# Side-chain edits in a nanobody designed against an alphaproteobacterial membrane protein

The starting design was a nanobody (VHH) set against a membrane protein from Alphaproteobacteria, of which the sequence used may be a single domain.

Target: MVAHGNQRNKWRREAFIEAYGPGRFTIGDRVINGALLVLPDRWIPLDVAKFDHLDEDILTAIKPLMDGLDILLIGTGASMALIPGYVREWALAAHMSMDPMDSGAAARTFNVLLSEERRVAALLFPV

Starting design: DVQLQASGGGSVQAGGSLRLSCVASQNIYDDFTPGWYRQVPGSQRERVALIIEESPTVAGSVEGRFTISRDNAKNSIYLQMNNLKPEDSAVYYCRAGENDDYWGQGTQVTVSS

Modelled complex:
Amino acid sequence: MVAHGNQRNKWRREAFIEAYGPGRFTIGDRVINGALLVLPDRWIPLDVAKFDHLDEDILTAIKPLMDGLDILLIGTGASMALIPGYVREWALAAHMSMDPMDSGAAARTFNVLLSEERRVAALLFPV
Amino acid sequence: DVQLQASGGGSVQAGGSLRLSCVASQNIYDDFTPGWYRQVPGSQRERVALIIEESPTVAGSVEGRFTISRDNAKNSIYLQMNNLKPEDSAVYYCRAGENDDYWGQGTQVTVSS
């Protein structure tokens, strides 16, 4: 039954990434298809699945969620991609230390930083 | 599964307004990313508006003319479309993203000059 899925991902203390694979990530007992923004206490699915389809509308919409955070990891997929200038400018304007890498590395690094209680988010695109 | 039912499309003269509605079969919470998308034949579907938590965003081409909103009590999302132009003519789809993409069946908007 999915009626109570409206409150899915309500585990608000820690949002550890348990697994990743083609097209998906696992957080807690949930499998998420596509790209997502992971915050210390929750995750937010995105409507673009590939890093080269990221756009300024998404960045504008997530900017308020960066308040109180210091580090943004960007998992660009199976391998690290070059970060477009508009993304770098956005991160600077949001006062975030941006760190791009492949998505597996980003997921593992996010978990380490979260366990160290660092103020970190991860923008993850699946492999 | 989440079922989405879109409505409110129709024909209107340029400069007119329409309000699209999308009713979901269950509550759409903040961990959903509801949005409106449009498609003309032969083109890819494009995002028109999106809500991430409390933050609505519209595409630059409709800024100042379109507004997205959500009413959780009615399991609904809306697209208010003002000052419509012929280039806004398309099939409009609502979407609620979560584990999977859930799409409405579409509603036609036709704007005549």
């Amino acid at each position: 039954m999915v009626a109570h899925g409206n409150q899915r991902n309500k585990w608000r203390r820690e949002a550890f990434i348990e697994a990743y694979g083609p097209g998906r990530f696992t957080i807690g007992d949930r499998v998420i298809n596509g790209a997502l923004l992971v915050l210390p206490d929750r995750w937010i699915p995105l409507d673009v699945a590939k890093f080269d389809h990221l756009d300024e509308d998404i960045l504008t919409a997530i900017k308020p969620l960066m308040d109180g955070l210091d580090i943004l990891l960007i998992g660009t997929g199976a391998s690290m991609a070059l970060i477009p200038g508009y993304v770098r400018e956005w991160a600077l304007a949001a006062h975030m230390s941006m760190d791009p890498m492949d998505s597996g590395a980003a997921a593992r690094t996010f978990n380490v930083l979260l366990s160290e209680e660092r103020r970190v988010a991860a923008l993850l695109f699946p492999v | 599964d989440v079922q989405l039912q879109a409505s409110g499309g129709g024909s209107v003269q340029a400069g007119g307004s329409l309000r699209l509605s999308c009713v979901a079969s269950q509550n759409i919470y903040d961990d959903f990313t509801p949005g409106w998308y449009r498609q003309v034949p032969g083109s890819q579907r494009e995002r028109v508006a999106l809500i991430i938590e409390e933050s609505p965003t519209v595409a630059g081409s409709v800024e100042g003319r379109f507004t997205i909103s959500r009413d959780n009590a009615k399991n609904s999302i809306y697209l208010q479309m003002n000052n419509l132009k012929p280039e806004d003519s398309a099939v409009y789809y609502c979407r609620a993203g979560e584990n999977d993409d859930y799409w409405g069946q579409g509603t036609q908007v036709t704007v005549s000059s």

All structures and binding effects described here are computed, and should be read as plausible estimates rather than measurements. Numbering is sequential along each chain and follows no antibody scheme. Target residues are always labelled as such, and all others belong to the binder.

The nanobody met the target with its framework and every CDR. Framework R47 formed salt bridges with target D47, D55 and D57, while Y37 hydrogen-bonded to target D47 and CDR3 residue R95 lay against it. In CDR2, I52, S55 and T57 rested on the helical surface around target A61, and E53 paired with target R42. CDR1 residues Y29 and T33 touched target N6 and P45, respectively, and E98 in CDR3 paired with target R8.

## Design 1: Y29K/E53P/E98Q/N99I

The sequence containing Y29K/E53P/E98Q/N99I was predicted to bind far more loosely than the starting design, which was retained. The variant could not be placed reliably on the target. Neither P53 nor Q98 carries the negative charge that had paired with target R42 and R8, and proline also constrains the backbone, so these edits may have contributed.

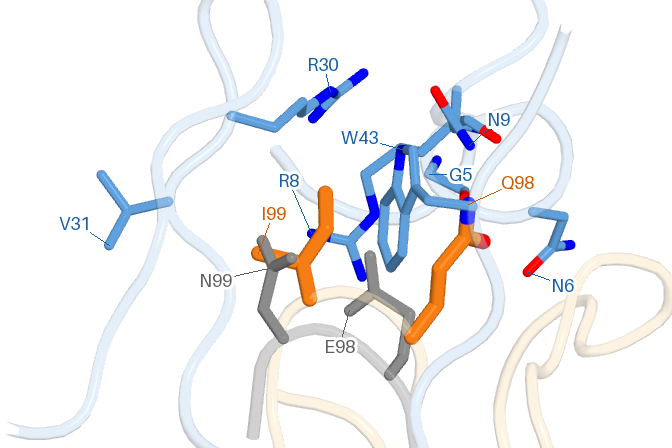
N99I and E98Q laid onto the earlier pose near target R8, R30 and W43, with old side chains in gray, new ones in orange and target residues in blue. Each close-up shows one of several predicted models, with close polar atoms joined by dashes; the text goes by what most predictions agree on, which may be fewer bonds.

## Design 2: Y29N/P34V/N99I

In this binder, Y29N/P34V/N99I greatly boosted predicted binding, and all of these edits were carried forward. In CDR3, N99 had only grazed the target, whereas I99 packed against target R30, whose long side chain offers a nonpolar stem. In CDR1, N29 gave up the contact with target N6, and position 34 made no stable contact before or after. The new packing is a plausible source of the gain, but N99I was also present in design 1, and an effect of the other edits on CDR1 shape cannot be excluded.

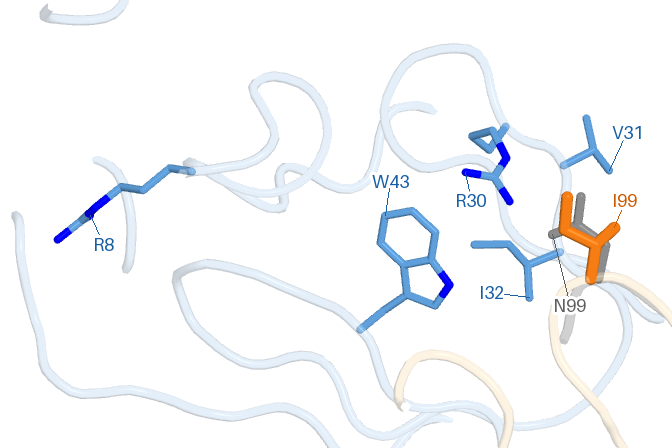
N99I beside target R30, V31, I32 and W43.

## Design 3: L50V/I52L/S55V

Under L50V/I52L/S55V, the computed affinity fell sharply, and design 2 remained the best design so far. No dependable binding pose emerged. These CDR2 residues had all lain on the target's helical surface: L50 on target I58, I52 on target A61 and I62, and S55 on target A61. Valine at 55 could not keep the serine's hydrogen bond to the target backbone, and reshaping the neighbouring side chains may have further spoiled the fit.

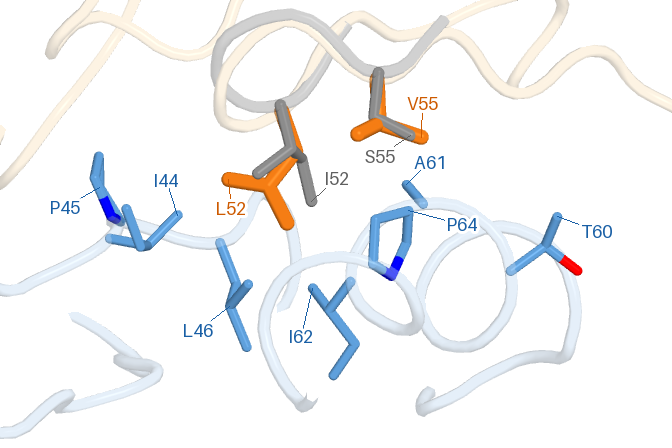
I52L and S55V laid onto the earlier pose near target I44, A61, I62 and P64.

## Design 4: T57A

The binder bearing T57A was predicted to engage the target more tightly than the best design so far, and the edit was kept. This CDR2 threonine had packed against target T60 and A61, while the alanine sat against target D57 and T60. L50 also came to rest on target D57, and R47 shifted its packing from target I58 to target D47. Removing a branched side chain probably let CDR2 settle more comfortably against the helix.

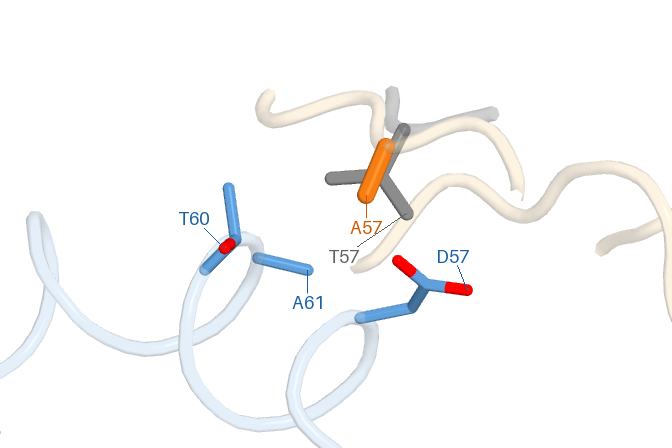
T57A beside target D57, T60 and A61.

## Design 5: D31S/T33D/S55T

The sequence containing D31S/T33D/S55T bound more loosely in the prediction and was set aside. In CDR1, D33 gained a salt bridge with target R8 but lost the threonine's hydrogen bond to the backbone of target P45, and position 31 stayed peripheral. T55 still packed on target A61 and P64, without the serine's hydrogen bond. The new charge pair apparently did not make up for what was lost.

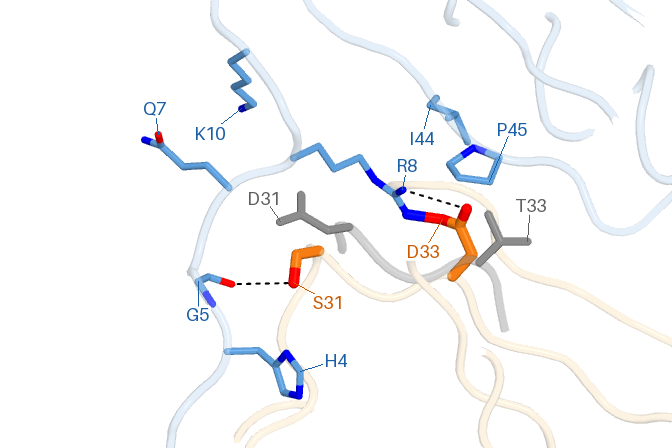
D31S and T33D near target G5, R8 and P45.

## Design 6: E53T/E54M/S55I/E98L

In this binder, E53T/E54M/S55I/E98L strongly reduced predicted binding, so design 4 stood. L98 added nonpolar contact with target W43 and P45, which the glutamate had only brushed. However, T53 lost the salt bridge with target R42, and I55 lost the hydrogen bond to the backbone of target A61. Position 54 made no lasting contact in either form. The polar losses in CDR2 may have outweighed the added packing.

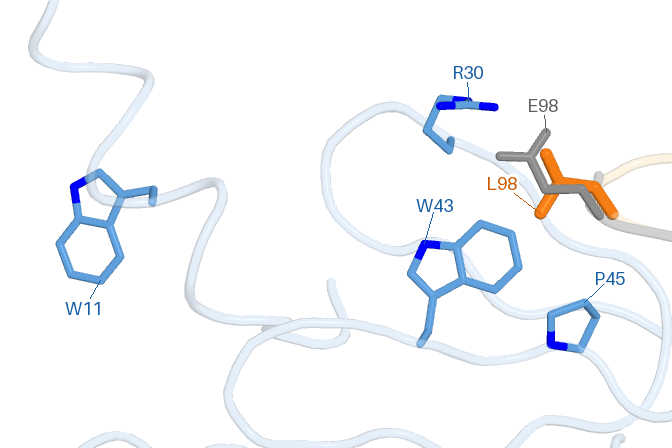
E98L beside target R30, W43 and P45.

## Design 7: A57G/V58Y/E98Y

Under A57G/V58Y/E98Y, the modelled affinity stayed about the same, and the edits were not adopted. G57 lost the alanine's packing on target D57 and T60, and neither Y58 nor Y98 made more than glancing contact. The pose shifted: T33 lost its hydrogen bond, and R47 exchanged its salt bridge with target D47 for one with target D57. The similar outcome may therefore conceal offsetting changes.

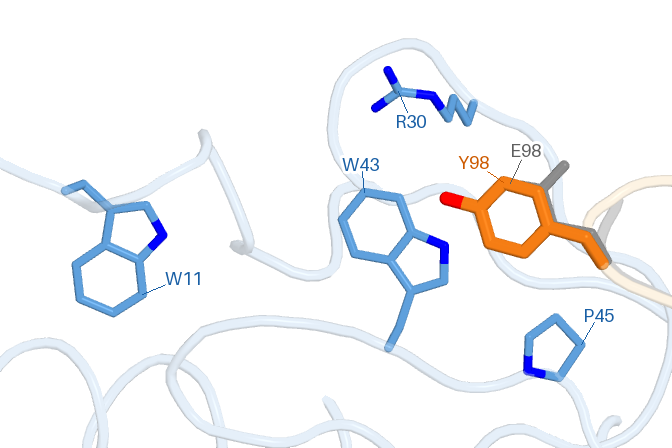
E98Y near target W11, R30, W43 and P45.

## Design 8: N29H/E54G/A59V/I99L

The binder bearing N29H/E54G/A59V/I99L was predicted to engage the target far less tightly than the best design so far, and was discarded. L99 kept the isoleucine's contacts with target R30 and W43, and the other edited positions had little or no contact before or after. T33 lost its hydrogen bond to target P45, but the contacts do not readily explain so large a drop.

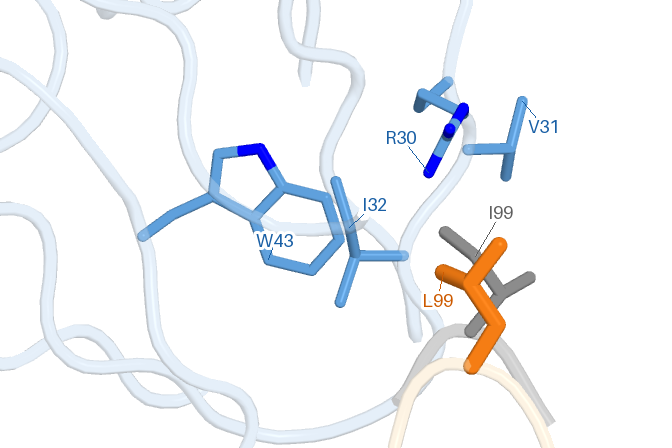
I99L beside target R30, I32 and W43.

## Design 9: D31E/E54I/S55F/E98Y

The sequence containing D31E/E54I/S55F/E98Y was predicted to bind more tightly and became the best design so far. F55 gave up the serine's hydrogen bond but extended its packing beyond target A61 and P64 to target L65, a nonpolar patch well suited to an aromatic ring. Y98 hydrogen-bonded to target R30 and packed on target W43, contacts it had not made in design 7. E31 stayed at the margin, and I54 had no stable contact. The aromatic residues are the likeliest contributors, although neither edit was tested alone.

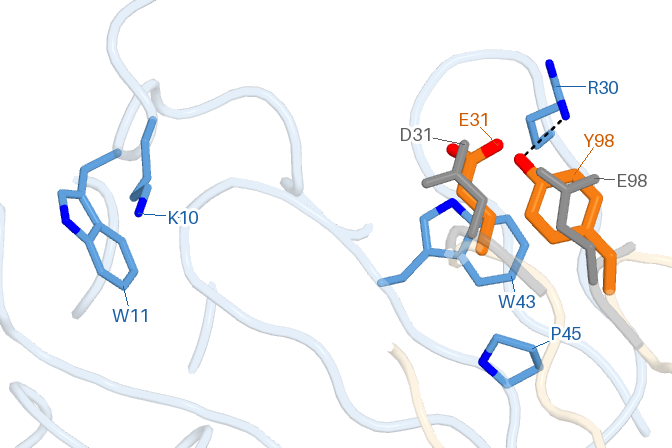
E98Y and D31E near target K10, R30, W43 and P45.

## Design 10: L50V/Y98V/I99F

In this binder, L50V/Y98V/I99F greatly weakened predicted binding, leaving design 9 in place. V50 no longer packed on target D57, and V98 lost the tyrosine's contacts with target R30 and W43. F99 additionally reached target I32, but T33 lost its hold on target P45. Shortening side chains in both CDR2 and CDR3 may have left gaps that the phenylalanine could not offset.

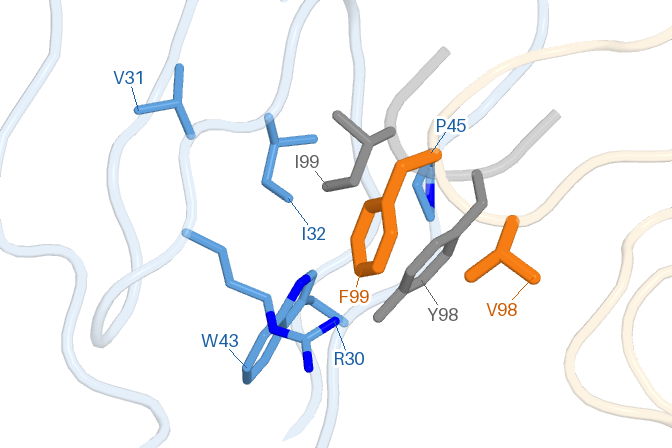
I99F and Y98V near target R30, I32, W43 and P45.

## Design 11: Y98W

Under Y98W, the predicted affinity hardly moved, and tyrosine was retained. The tryptophan stayed against target W43 and packed on target R30 instead of hydrogen-bonding to it. That hydrogen bond thus appeared dispensable when a larger ring covered the same site.

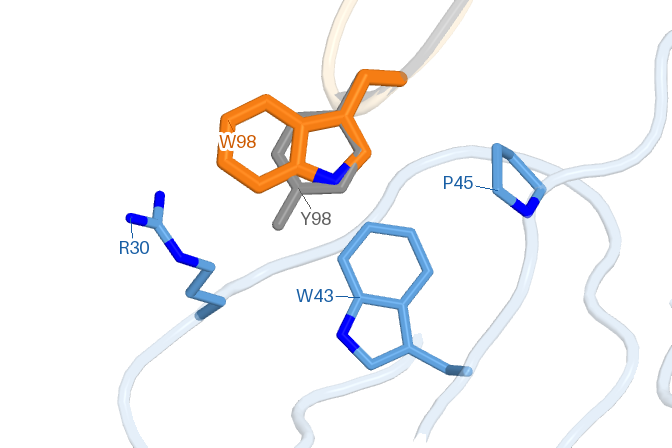
Y98W beside target R30, W43 and P45.

## Design 12: F55Y

The binder bearing F55Y was expected to engage the target about as tightly as the best design so far, which kept its phenylalanine. Both rings lay on target A61, P64 and L65. The added hydroxyl formed no hydrogen bond with the target, suggesting that the ring supplied the useful contact.

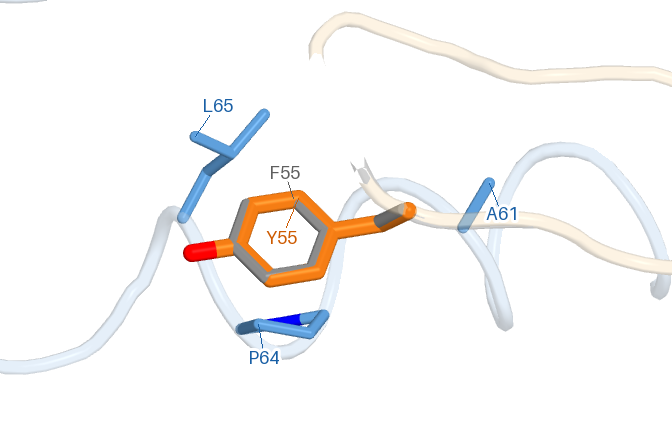
F55Y beside target A61, P64 and L65.

## Design 13: L50Y/E53Y/P56W

The sequence containing L50Y/E53Y/P56W was predicted to bind far more loosely and was dropped. Its position on the target was uncertain, so no new contacts could be assigned. Y53 removed the charge that had paired with target R42. Large rings in place of L50, which had packed on target D57, and P56, which had skimmed target A61, may also have crowded CDR2 against the helix.

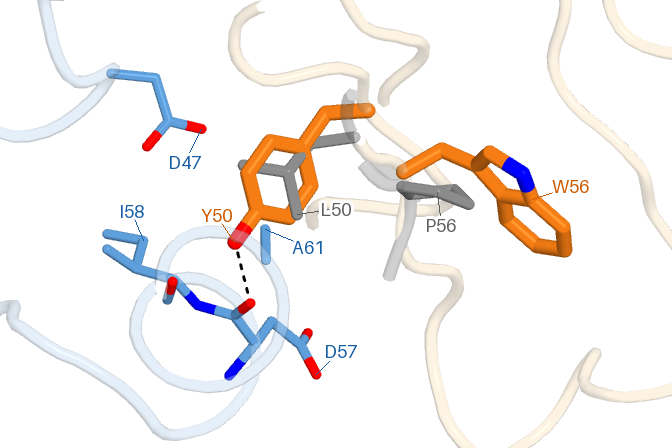
L50Y and P56W near target D47, D57, I58 and A61.

## Design 14: T33L/L50Y/E53Y/F55I

In this binder, T33L/L50Y/E53Y/F55I sharply reduced computed binding, and design 9 again stood. No reliable pose was found. L33 lacked the hydroxyl available for hydrogen bonding to target P45, and I55 lacked the ring that had covered target A61, P64 and L65. The L50Y/E53Y pair shared with design 13 is a plausible common cause, although it was never tested by itself.

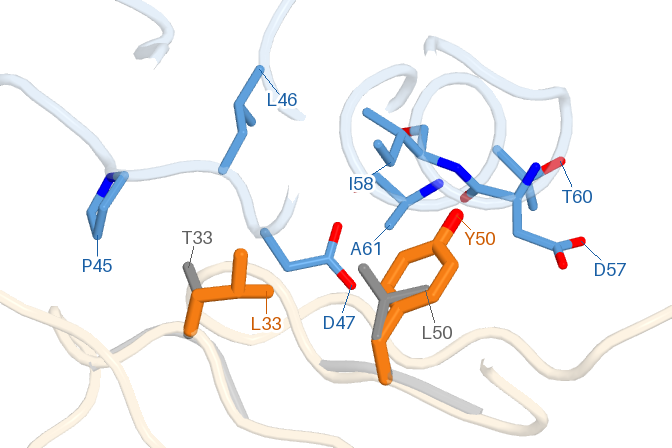
T33L and L50Y laid onto the earlier pose near target P45, D47, D57 and I58.

## Design 15: I52L/F55V/A59N/R95Y

Under I52L/F55V/A59N/R95Y, the predicted affinity declined, and the edits were not kept. L52 traded target I62 for target I44 and L46, V55 touched the same residues as the phenylalanine, and position 59 remained marginal. Y95 gained a hydrogen bond to the backbone of target L46 but removed a positive charge beside target D47. That loss, or thinner coverage by the small valine, may have outweighed the new contacts.

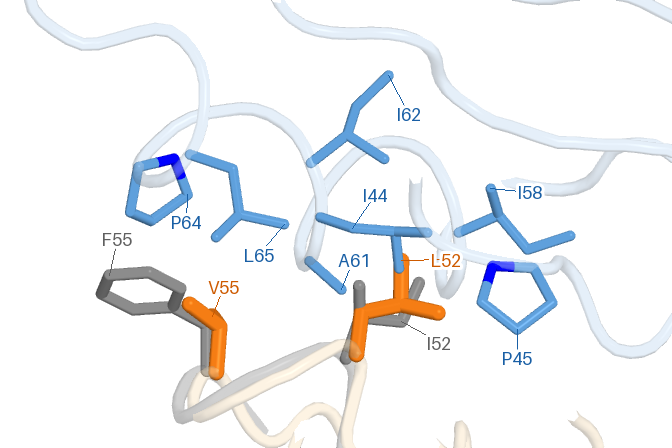
I52L and F55V near target I44, A61, I62, P64 and L65.

## Design 16: A57S

The binder bearing A57S was predicted to engage the target about as tightly as the best design so far, and alanine was retained. The serine preserved the packing on target D57 and T60 and added a hydrogen bond to the backbone of target D57, with no evident benefit. Together with design 4, this suggested that small size mattered more here than polarity.

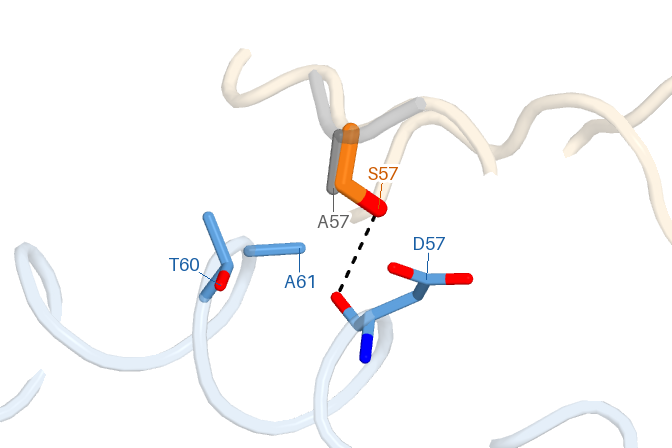
A57S beside target D57, T60 and A61.

## Design 17: L50S/Y98I/I99F

The sequence containing L50S/Y98I/I99F bound more loosely in the prediction and was not adopted. S50 exchanged packing on target D57 for a hydrogen bond to target D47. I98 stayed on target W43 but lost the bond to target R30, while F99 added packing on target I32 and a backbone hydrogen bond with target N33. As in design 10, gains around position 99 apparently failed to compensate for smaller side chains at 50 and 98.

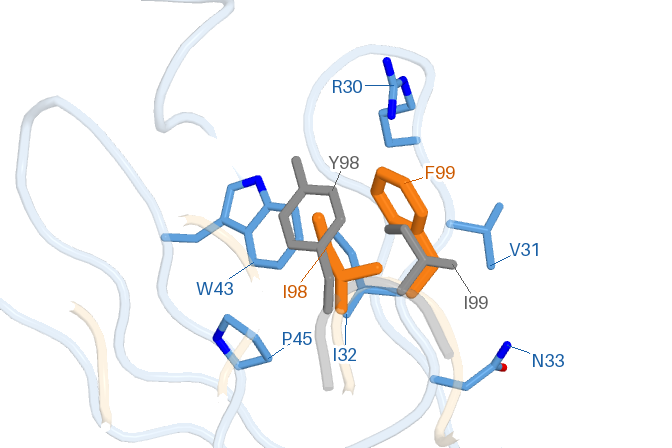
I99F and Y98I near target R30, I32, N33 and W43.

## The final design and what the target favors

Design 9 was the best overall. It carried Y29N/D31E/P34V/E54I/S55F/T57A/E98Y/N99I, had a confidently modelled interface, and was predicted to bind far more tightly than the starting design.

Final design: DVQLQASGGGSVQAGGSLRLSCVASQNINDEFTVGWYRQVPGSQRERVALIIEIFPAVAGSVEGRFTISRDNAKNSIYLQMNNLKPEDSAVYYCRAGYIDDYWGQGTQVTVSS

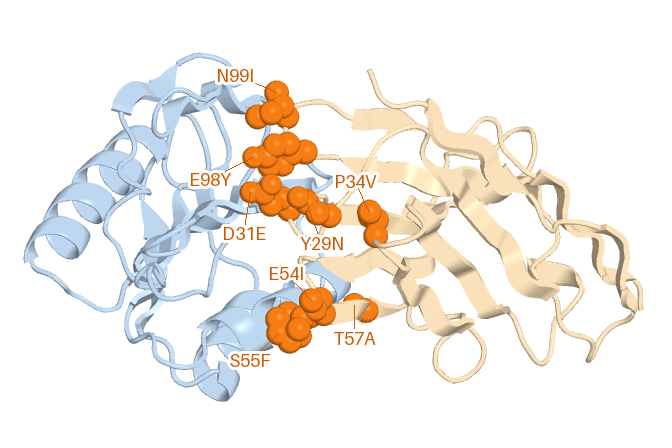
The whole final complex, with the target in pale blue, the binder in pale orange and side chains that differ from the start as orange spheres.

The predictions favored nonpolar coverage of the target's helical surface and neighbouring strands. On the helical side, this meant phenylalanine or tyrosine at 55 over target A61, P64 and L65, alanine or serine at 57 against target D57 and T60, and retention of L50 and I52. On the strands, it meant tyrosine or tryptophan at 98 and isoleucine at 99 against target R30 and W43.

The favored designs also kept their polar anchors: E53 paired with target R42, T33 bonded to the backbone of target P45, and Y37, R47 and R95 gathered around target D47, with R47 also reaching target D55 and D57. Y37 and R47 were never edited, so their importance rests on contacts alone.

The predictions argued against removing the charge at 53, replacing T33 or I52, shrinking or enlarging L50, and placing branched side chains at 55 or nonaromatic hydrophobic ones at 98, although these lessons all came from combined edits. Only positions 55, 57 and 98 were varied singly, and those comparisons suggested that a side chain's fit mattered more than an extra hydrogen bond.